Designing a minibinder against glutathione S-transferase

The target is a protein annotated as a glutathione S-transferase, from the Terrabacteria group. The site is made mostly of loops, with contributions from helices and strands, and it mixes aromatic rings and prolines with charged side chains.

Target sequence: MTDHIVHLTERSLWEEARARGTYEISTRGRTLQEEGFIHCSTRAQLPGTAARFFAGLDDLVVLVIDPDRLGVPLKWEAPKPGAEEFPHIYGPLAVDAVVEVEEWGVTPR

Starting minibinder, 67 residues: QEPIMKFRIYVYDKNKIELDEIEFEGTFSEAEKTALALKKKYGKDATVYGEYQLGNGWLPMNYKLLR

A model of the two together, with the target as the first chain:
């Protein structure tokens, strides 16, 4: 089985996408059209992504994505030679490719 | 109006050797123009990469500028 990839996003953005049938946000503050692809990560990369780009935000969800359901290219790319590669989805993410939605970032007591 | 962000743009030759690196503040439109100018300056054998700052990290710019 192909390993799933993940995407961290705001719950409200996911709920809007479910109504539309496609998810078209790349990352915090950037659309798919603006960026050209959707930024994703592995589960192992997710804590670093959350810390770097989503600090201070509440009500986040993790979209668990089955690459076999995508229908658009998935590319593993680094920002420059020698850097860590991240998965990028080059097109709209069909909501049917999201196989699980998980809560992120419960505030510890 | 596009937000002002911090960018890093890198130029590598065909052997993955860094030829140039610049950092500046501007818009995505200005960063795209800068990347295209660097690609033109270094020629078709060079590859231009870009990053923008978001929060506490850096994200890659759209790879269409790297063609």
């Amino acid at each position: 089985m192909t390993d799933h990839i993940v995407h961290l996003t705001e719950r409200s953005l996911w709920e809007e996408a479910r109504a539309r049938g496609t998810y078209e946000i790349s990352t915090r503050g950037r659309t798919l059209q603006e960026e050209g692809f959707i930024h994703c990560s592995t589960r192992a990369q997710l804590p670093g992504t959350a810390a770097r780009f989503f600090a201070g935000l509440d009500d986040l969800v993790v979209l668990v994505i089955d690459p076999d359901r995508l229908g658009v290219p998935l590319k593993w790319e680094a920002p420059k030679p020698g850097a860590e590669e991240f998965p990028h989805i080059y097109g709209p993410l069909a909501v049917d490719a999201v196989v699980e939605v998980e809560e992120w970032g419960v505030t510890p007591r | 109006q596009e937000p002002i962000m911090k960018f890093r743009i890198y130029v590598y030759d065909k052997n993955k050797i860094e030829l140039d690196e610049i950092e500046f503040e501007g818009t995505f439109s200005e960063a795209e123009k800068t990347a295209l100018a660097l690609k033109k300056k270094y020629g078709k054998d060079a590859t231009v990469y870009g990053e923008y700052q978001l929060g506490n990290g850096w994200l890659p710019m759209n790879y269409k500028l790297l063609r």

All structures and binding effects described here come from computation, not experiment.

In the starting complex, binder Y10, Y12, K16, Y49 and E51 gather around the target loop containing P79, K80 and P81. Binder L54, L59, P60 and Y63 lie across a patch that includes target F37, H39 and F53, while binder F28 meets target R30. Hydrogen bonds link binder Y52 and N62 to target E35, and the backbone of binder N56 to that of target R52. Each variant is compared with the parent sequence, meaning the best design so far, and all mutations are in the binder.

The first variant, Y10Q, is predicted to bind about as well as the starting design. On the binder's first strand, the tyrosine rests against target K80, whereas glutamine forms a hydrogen bond to it. The same lysine gains a salt bridge with binder E51, but also comes near the positive charge of binder R8. These gains and costs may cancel, and the mutation is not kept.

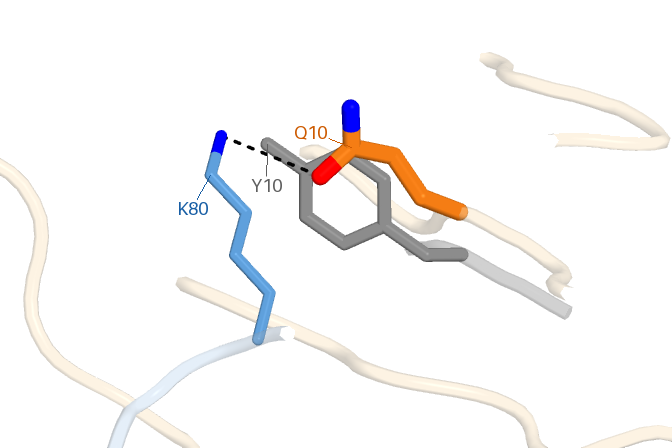
Y10Q beside target K80, with the old side chain in gray, the new one in orange and the target in blue. Each close-up shows one of several predicted models, with close polar atoms joined by dashes; the text goes by what most predictions agree on, which may be fewer bonds.

K16E leaves predicted binding essentially unchanged. This loop residue leans on target P81 as either lysine or glutamate. Proline has no charge to distinguish them, so the contact probably uses the hydrocarbon portion that both side chains offer. The parent sequence keeps its lysine.

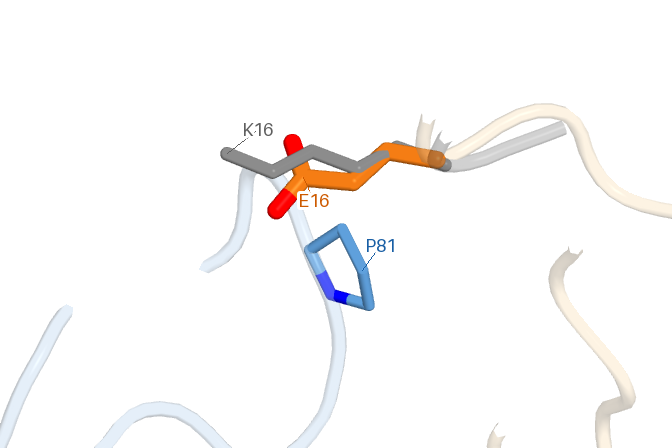
K16E next to target P81.

A variant combining Y49E, N56D and Y63W is expected to be a weaker binder. In the parent sequence, Y49 on the third strand covers target P79, K80 and P81, and the loop residue N56 meets target R52. Binder Y63, also in a loop, touches target F37 and E77 and hydrogen-bonds to the backbone of target A78. The variant cannot be placed reliably on the target, so its contacts are unknown. Replacing a broad ring with a carboxylate beside prolines could be costly, but the three effects cannot be separated, and all are dropped.

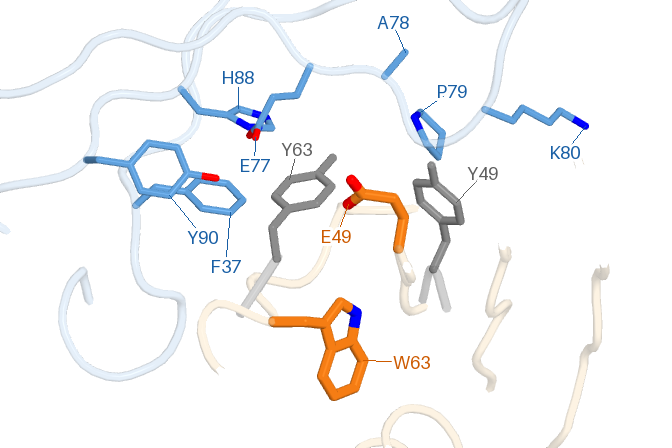
Y63W and Y49E among target residues including F37, E77, P79 and K80.

With Y63P alone, the design is predicted to bind better. Proline gives up the tyrosine's hydrogen bond to target A78 and only grazes target F37, E77 and Y90, so the contacts do not explain the gain. Perhaps the bulky ring is awkward to accommodate here, or proline favors a useful loop shape. This variant becomes the parent sequence.

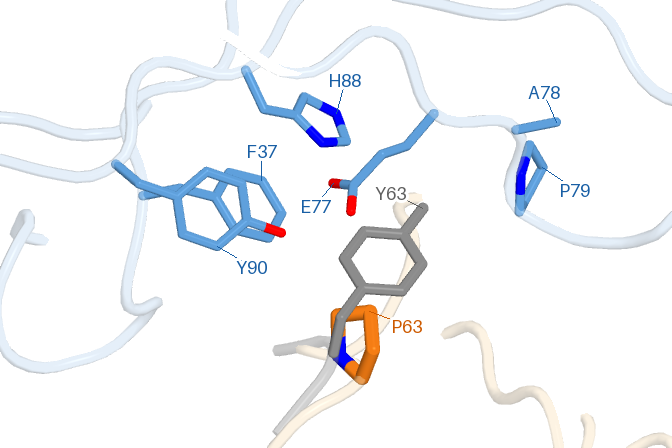
Y63P near target F37, E77, A78 and Y90.

Together, Y10W, E51D and G57A give a design that is predicted to bind far worse. Before mutation, binder Y10 contacts target K80, binder E51 on the third strand contacts target P79, and binder G57 on the fourth strand lightly brushes target R52 and F53. No dependable arrangement emerges for the new complex. A larger ring, a shorter acid or the loss of glycine's flexibility might each disturb the fit, and none is carried forward.

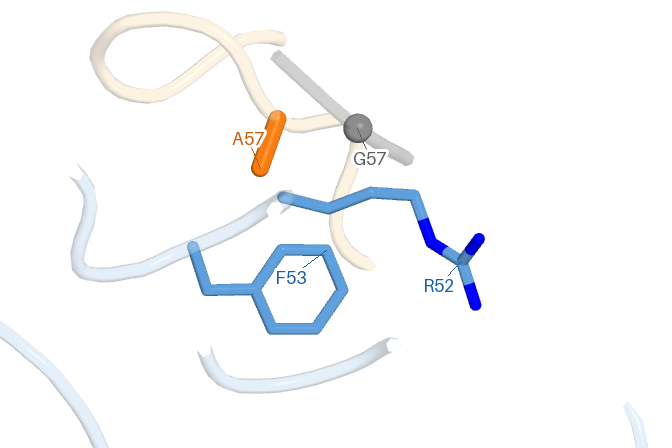
G57A beside target R52 and F53.

The variant carrying Y49R, L59K and N62H is expected to be a much weaker binder. It replaces the ring that covers target P79 to P81, the fourth-strand leucine lying against target H39 and F53, and the loop asparagine that touches target F37 and bonds to the backbone of target E35. Where the new side chains would sit is uncertain. Putting positive charges into largely nonpolar contacts is a plausible cost, although no single mutation can be blamed. The parent sequence stands.

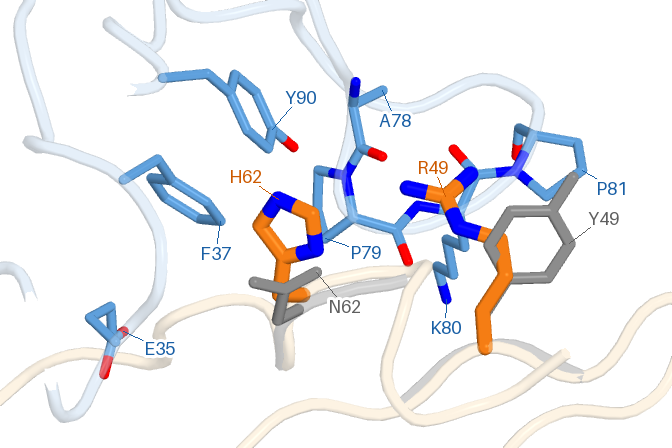
N62H and Y49R, with the variant laid onto the earlier design's pose, near target E35, F37, P79, K80 and P81.

E51M, L54Y and L59A make a variant that is predicted to bind far worse. In the parent sequence, E51 meets target P79, while L54 on the third strand joins L59 against target F53. The modelled complex is too uncertain to show what replaces these contacts. Alanine removes much of one leucine's surface and tyrosine may crowd the place of the other, but these remain possibilities within a combined result. The set is discarded.

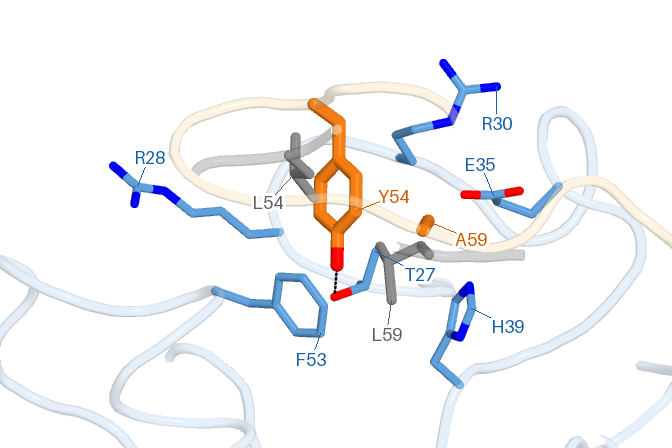
L54Y and L59A with target residues including R30, H39 and F53.

A much weaker binder is also expected from N56T, G57W and N62I. The original N56 and G57 sit beside target R52, and N62 bonds to the backbone of target E35. Isoleucine has no polar side-chain group for such a bond, and tryptophan needs far more room than glycine. Either could matter, as could the threonine, but the variant has no trustworthy bound position to inspect. The parent sequence is unchanged.

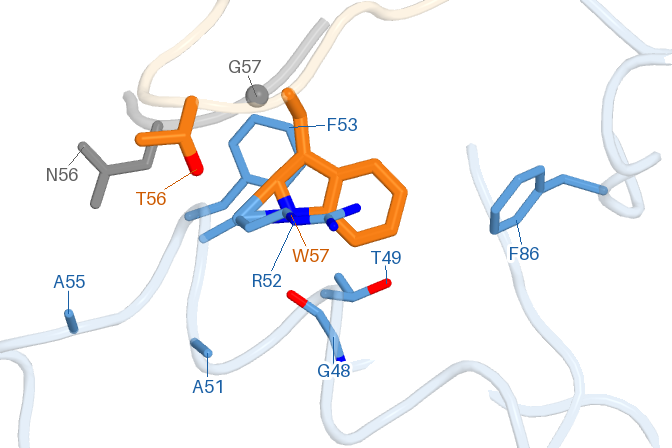
G57W and N56T near target A51, R52, F53 and A55.

The E32R variant is predicted to bind better. Position 32 lies in the binder's helix, and neither residue makes a lasting contact with the target. Elsewhere, binder L54 loses touch with target F53, and binder K64 approaches the like charge of target K75. Neither shift accounts for an improvement, which may instead arise indirectly from the binder's overall charge or its helix. E32R joins Y63P in the parent sequence.

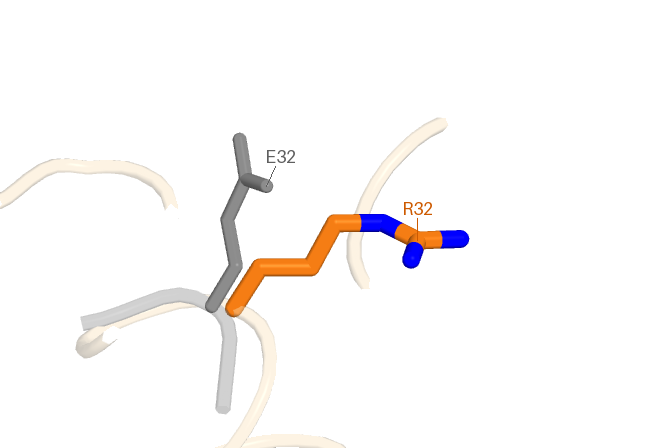
E32R on the binder, with no target residue near enough to be drawn.

On its own, G57F yields a design that is predicted to bind far worse, and it is not kept. Glycine makes only glancing contact with target R52 and F53, and with phenylalanine the binder no longer settles convincingly on the site. A residue with little contact can therefore still matter. Glycine may allow a close approach, or a backbone shape that other residues adopt poorly.

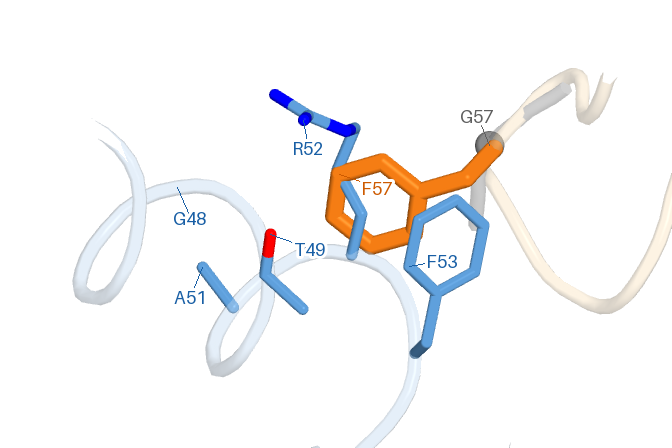
G57F, with the variant laid onto the earlier design's pose, beside target A51, R52 and F53.

Y52F is expected to make a weaker binder. In the current parent sequence, this third-strand tyrosine lies against target R30 and E35 and hydrogen-bonds to both. Phenylalanine preserves the packing but lacks the hydroxyl, and the bonds disappear. New contacts from binder L54 to target R28 and binder L59 to target T27 do not compensate. The hydroxyl thus appears useful beside these charged residues, and tyrosine stays.

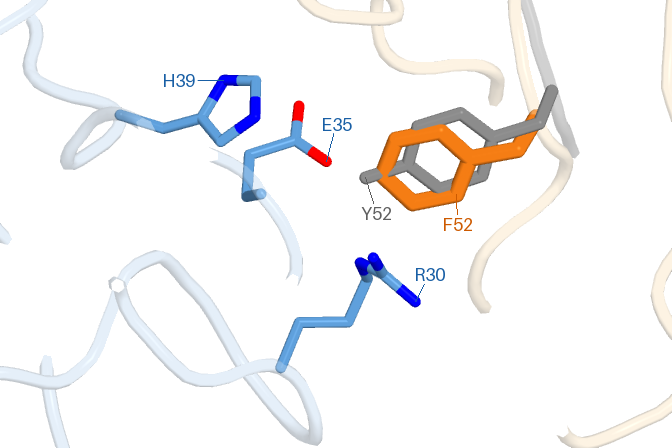
Y52F with target R30, E35 and H39.

With P60M, the design is predicted to bind far better. Proline on the fourth strand contacts target H39 and P79. Methionine keeps P79 and exchanges H39 for target F37, E77 and H88. Its long, flexible, nonpolar side chain probably fills a recess that proline cannot reach. In addition, binder L54 returns to target F53, and binder K64 is no longer close to target K75. P60M enters the parent sequence.

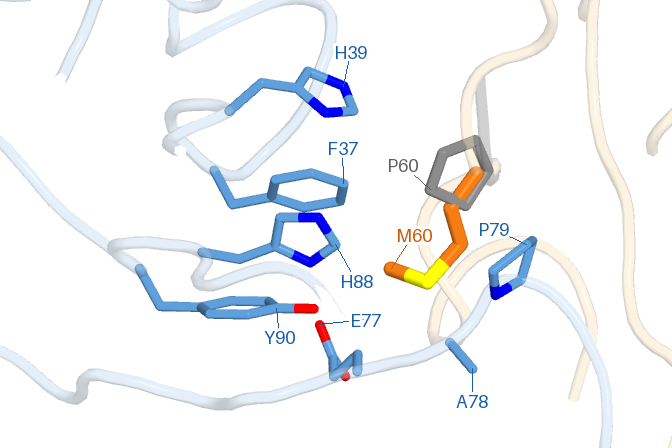
P60M among target F37, H39, E77, P79 and H88.

E51V makes no appreciable difference to predicted binding. Valine sits against target P79 just as glutamate does, which suggests that this contact needs some carbon surface but not a negative charge. The parent sequence retains glutamate.

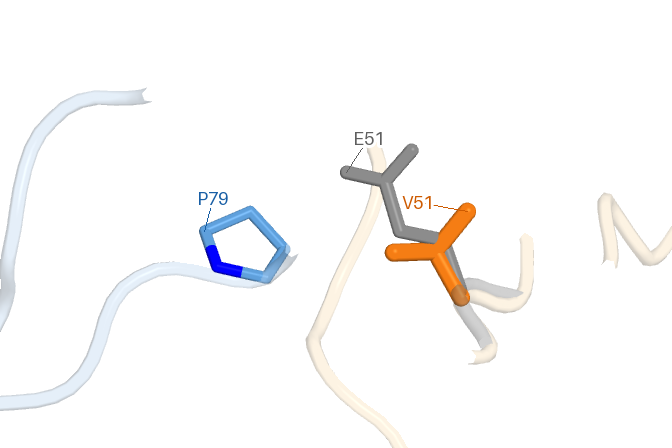
E51V against target P79.

The P63D variant is expected to bind much like the parent sequence, which keeps its proline. The proline only skims target E77 and Y90, and aspartate has no persistent contact at all. Because such different residues perform alike, the earlier gain from Y63P more likely reflects removal of the tyrosine than any special rigidity of proline.

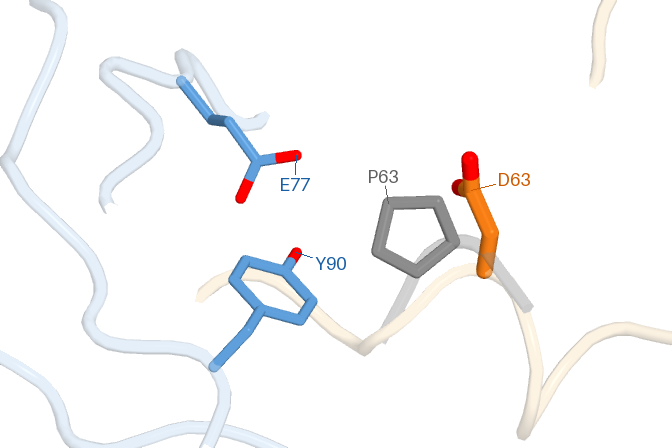
P63D near target E77 and Y90.

Combining M5F, E51V and G55A is expected to give a stronger binder. On the first strand, M5 has no steady partner, while F5 just reaches target R30. V51 maintains the contact with target P79. In the loop, G55 lightly touches target R52, and A55 extends that faint contact to target F53. Binder Y52, meanwhile, loses its packing against target R30. Since E51V alone is neutral, the gain may come from the other two mutations or from the combination, but such light contacts do not settle the matter. All three pass into the parent sequence.

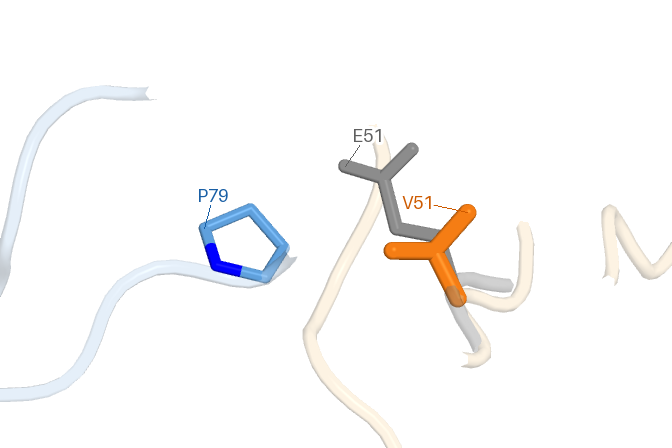
E51V, one of this variant's three mutations, beside target P79.

The M60Q variant is predicted to bind far worse. Glutamine still lies against target P79 and H88, but loses methionine's contacts with target F37 and E77. It adds a hydrogen bond to the backbone of target A78, and binder Y12 gains contact with target K80, yet these do not make up the loss. The two side chains are similar in length, so the likely problem is a polar amide in a space better suited to nonpolar packing. Methionine is retained.

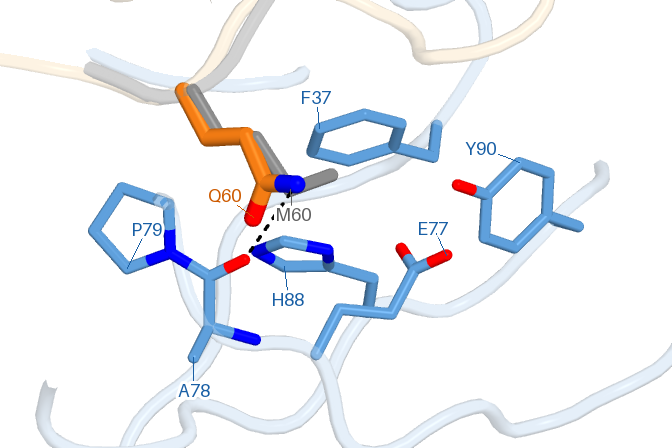
M60Q among target F37, E77, A78, P79 and H88.

L54M is predicted to bind neither better nor worse. Leucine contacts target F53, and methionine keeps that contact while also reaching target G29 and R30. The added surface may be offset by the cost of ordering a more flexible side chain. Leucine remains in the parent sequence.

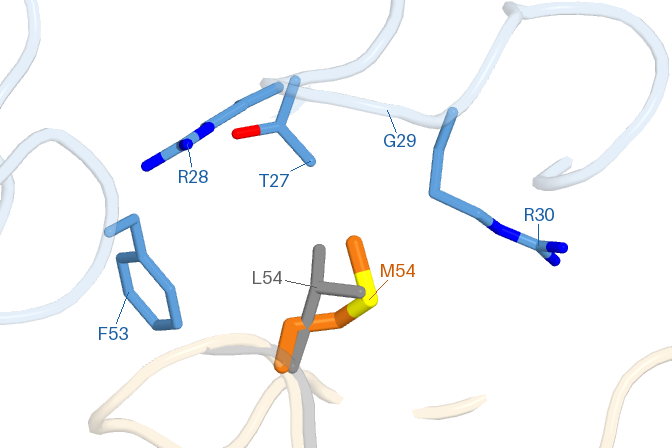
L54M near target G29, R30 and F53.

With G57N, the design is expected to be a weaker binder. Asparagine presses more fully than glycine against target R52 and F53, and forms a hydrogen bond to the R52 backbone. However, binder N56 loses both its backbone bond and its packing with that arginine, and binder N62 loses its bond to target E35. The new side chain seems to gain its contacts at the expense of existing ones, consistent with the poor predictions for every other variant that replaces this glycine. The mutation is not kept.

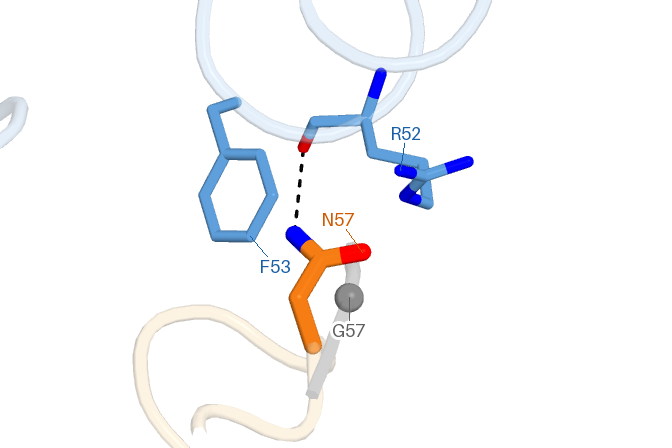
G57N beside target R52 and F53.

The best design overall carries M5F, E32R, E51V, G55A, P60M and Y63P. It is predicted to bind far better than the starting design, and its interface is modelled with confidence.

Final sequence: QEPIFKFRIYVYDKNKIELDEIEFEGTFSEARKTALALKKKYGKDATVYGVYQLANGWLMMNPKLLR

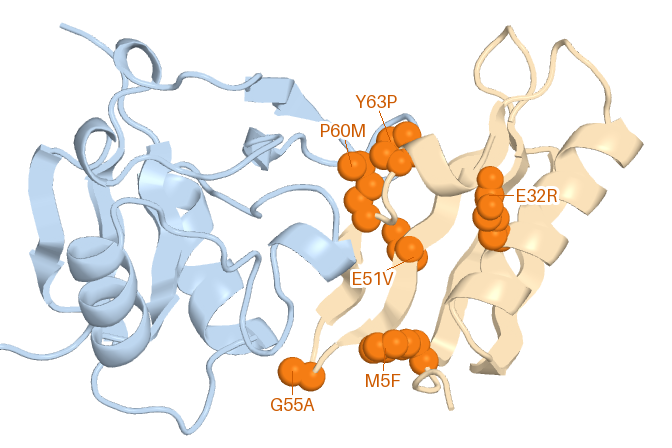
The whole final complex, with the target in pale blue, the binder in pale orange and the side chains that differ from the start as orange spheres.

Against this target, the predictions favor a long nonpolar side chain, methionine, at binder position 60, reaching target F37, E77, P79 and H88. They also favor tyrosine at binder position 52, hydrogen-bonded to target R30 and E35, and glycine at binder position 57. A small residue such as proline or aspartate is preferred to tyrosine at binder position 63. Arginine at binder position 32 and the combination of binder F5, V51 and A55 help for less clear reasons.

The modelled interface also rests on binder Y49 over the target's P79 to P81 loop, binder L54 and L59 against target F53, and binder N56 and N62 bonded to the target backbone. Of these, Y49, N56, L59 and N62 are changed only in groups, so keeping them is prudent, though their individual importance is unproven. Binder positions 10, 16, 51 and 54 each tolerate the single substitution tried. The predictions argue against a polar amide at binder position 60, removing the hydroxyl at 52 or adding a side chain at 57, even when the change brings new contacts of its own.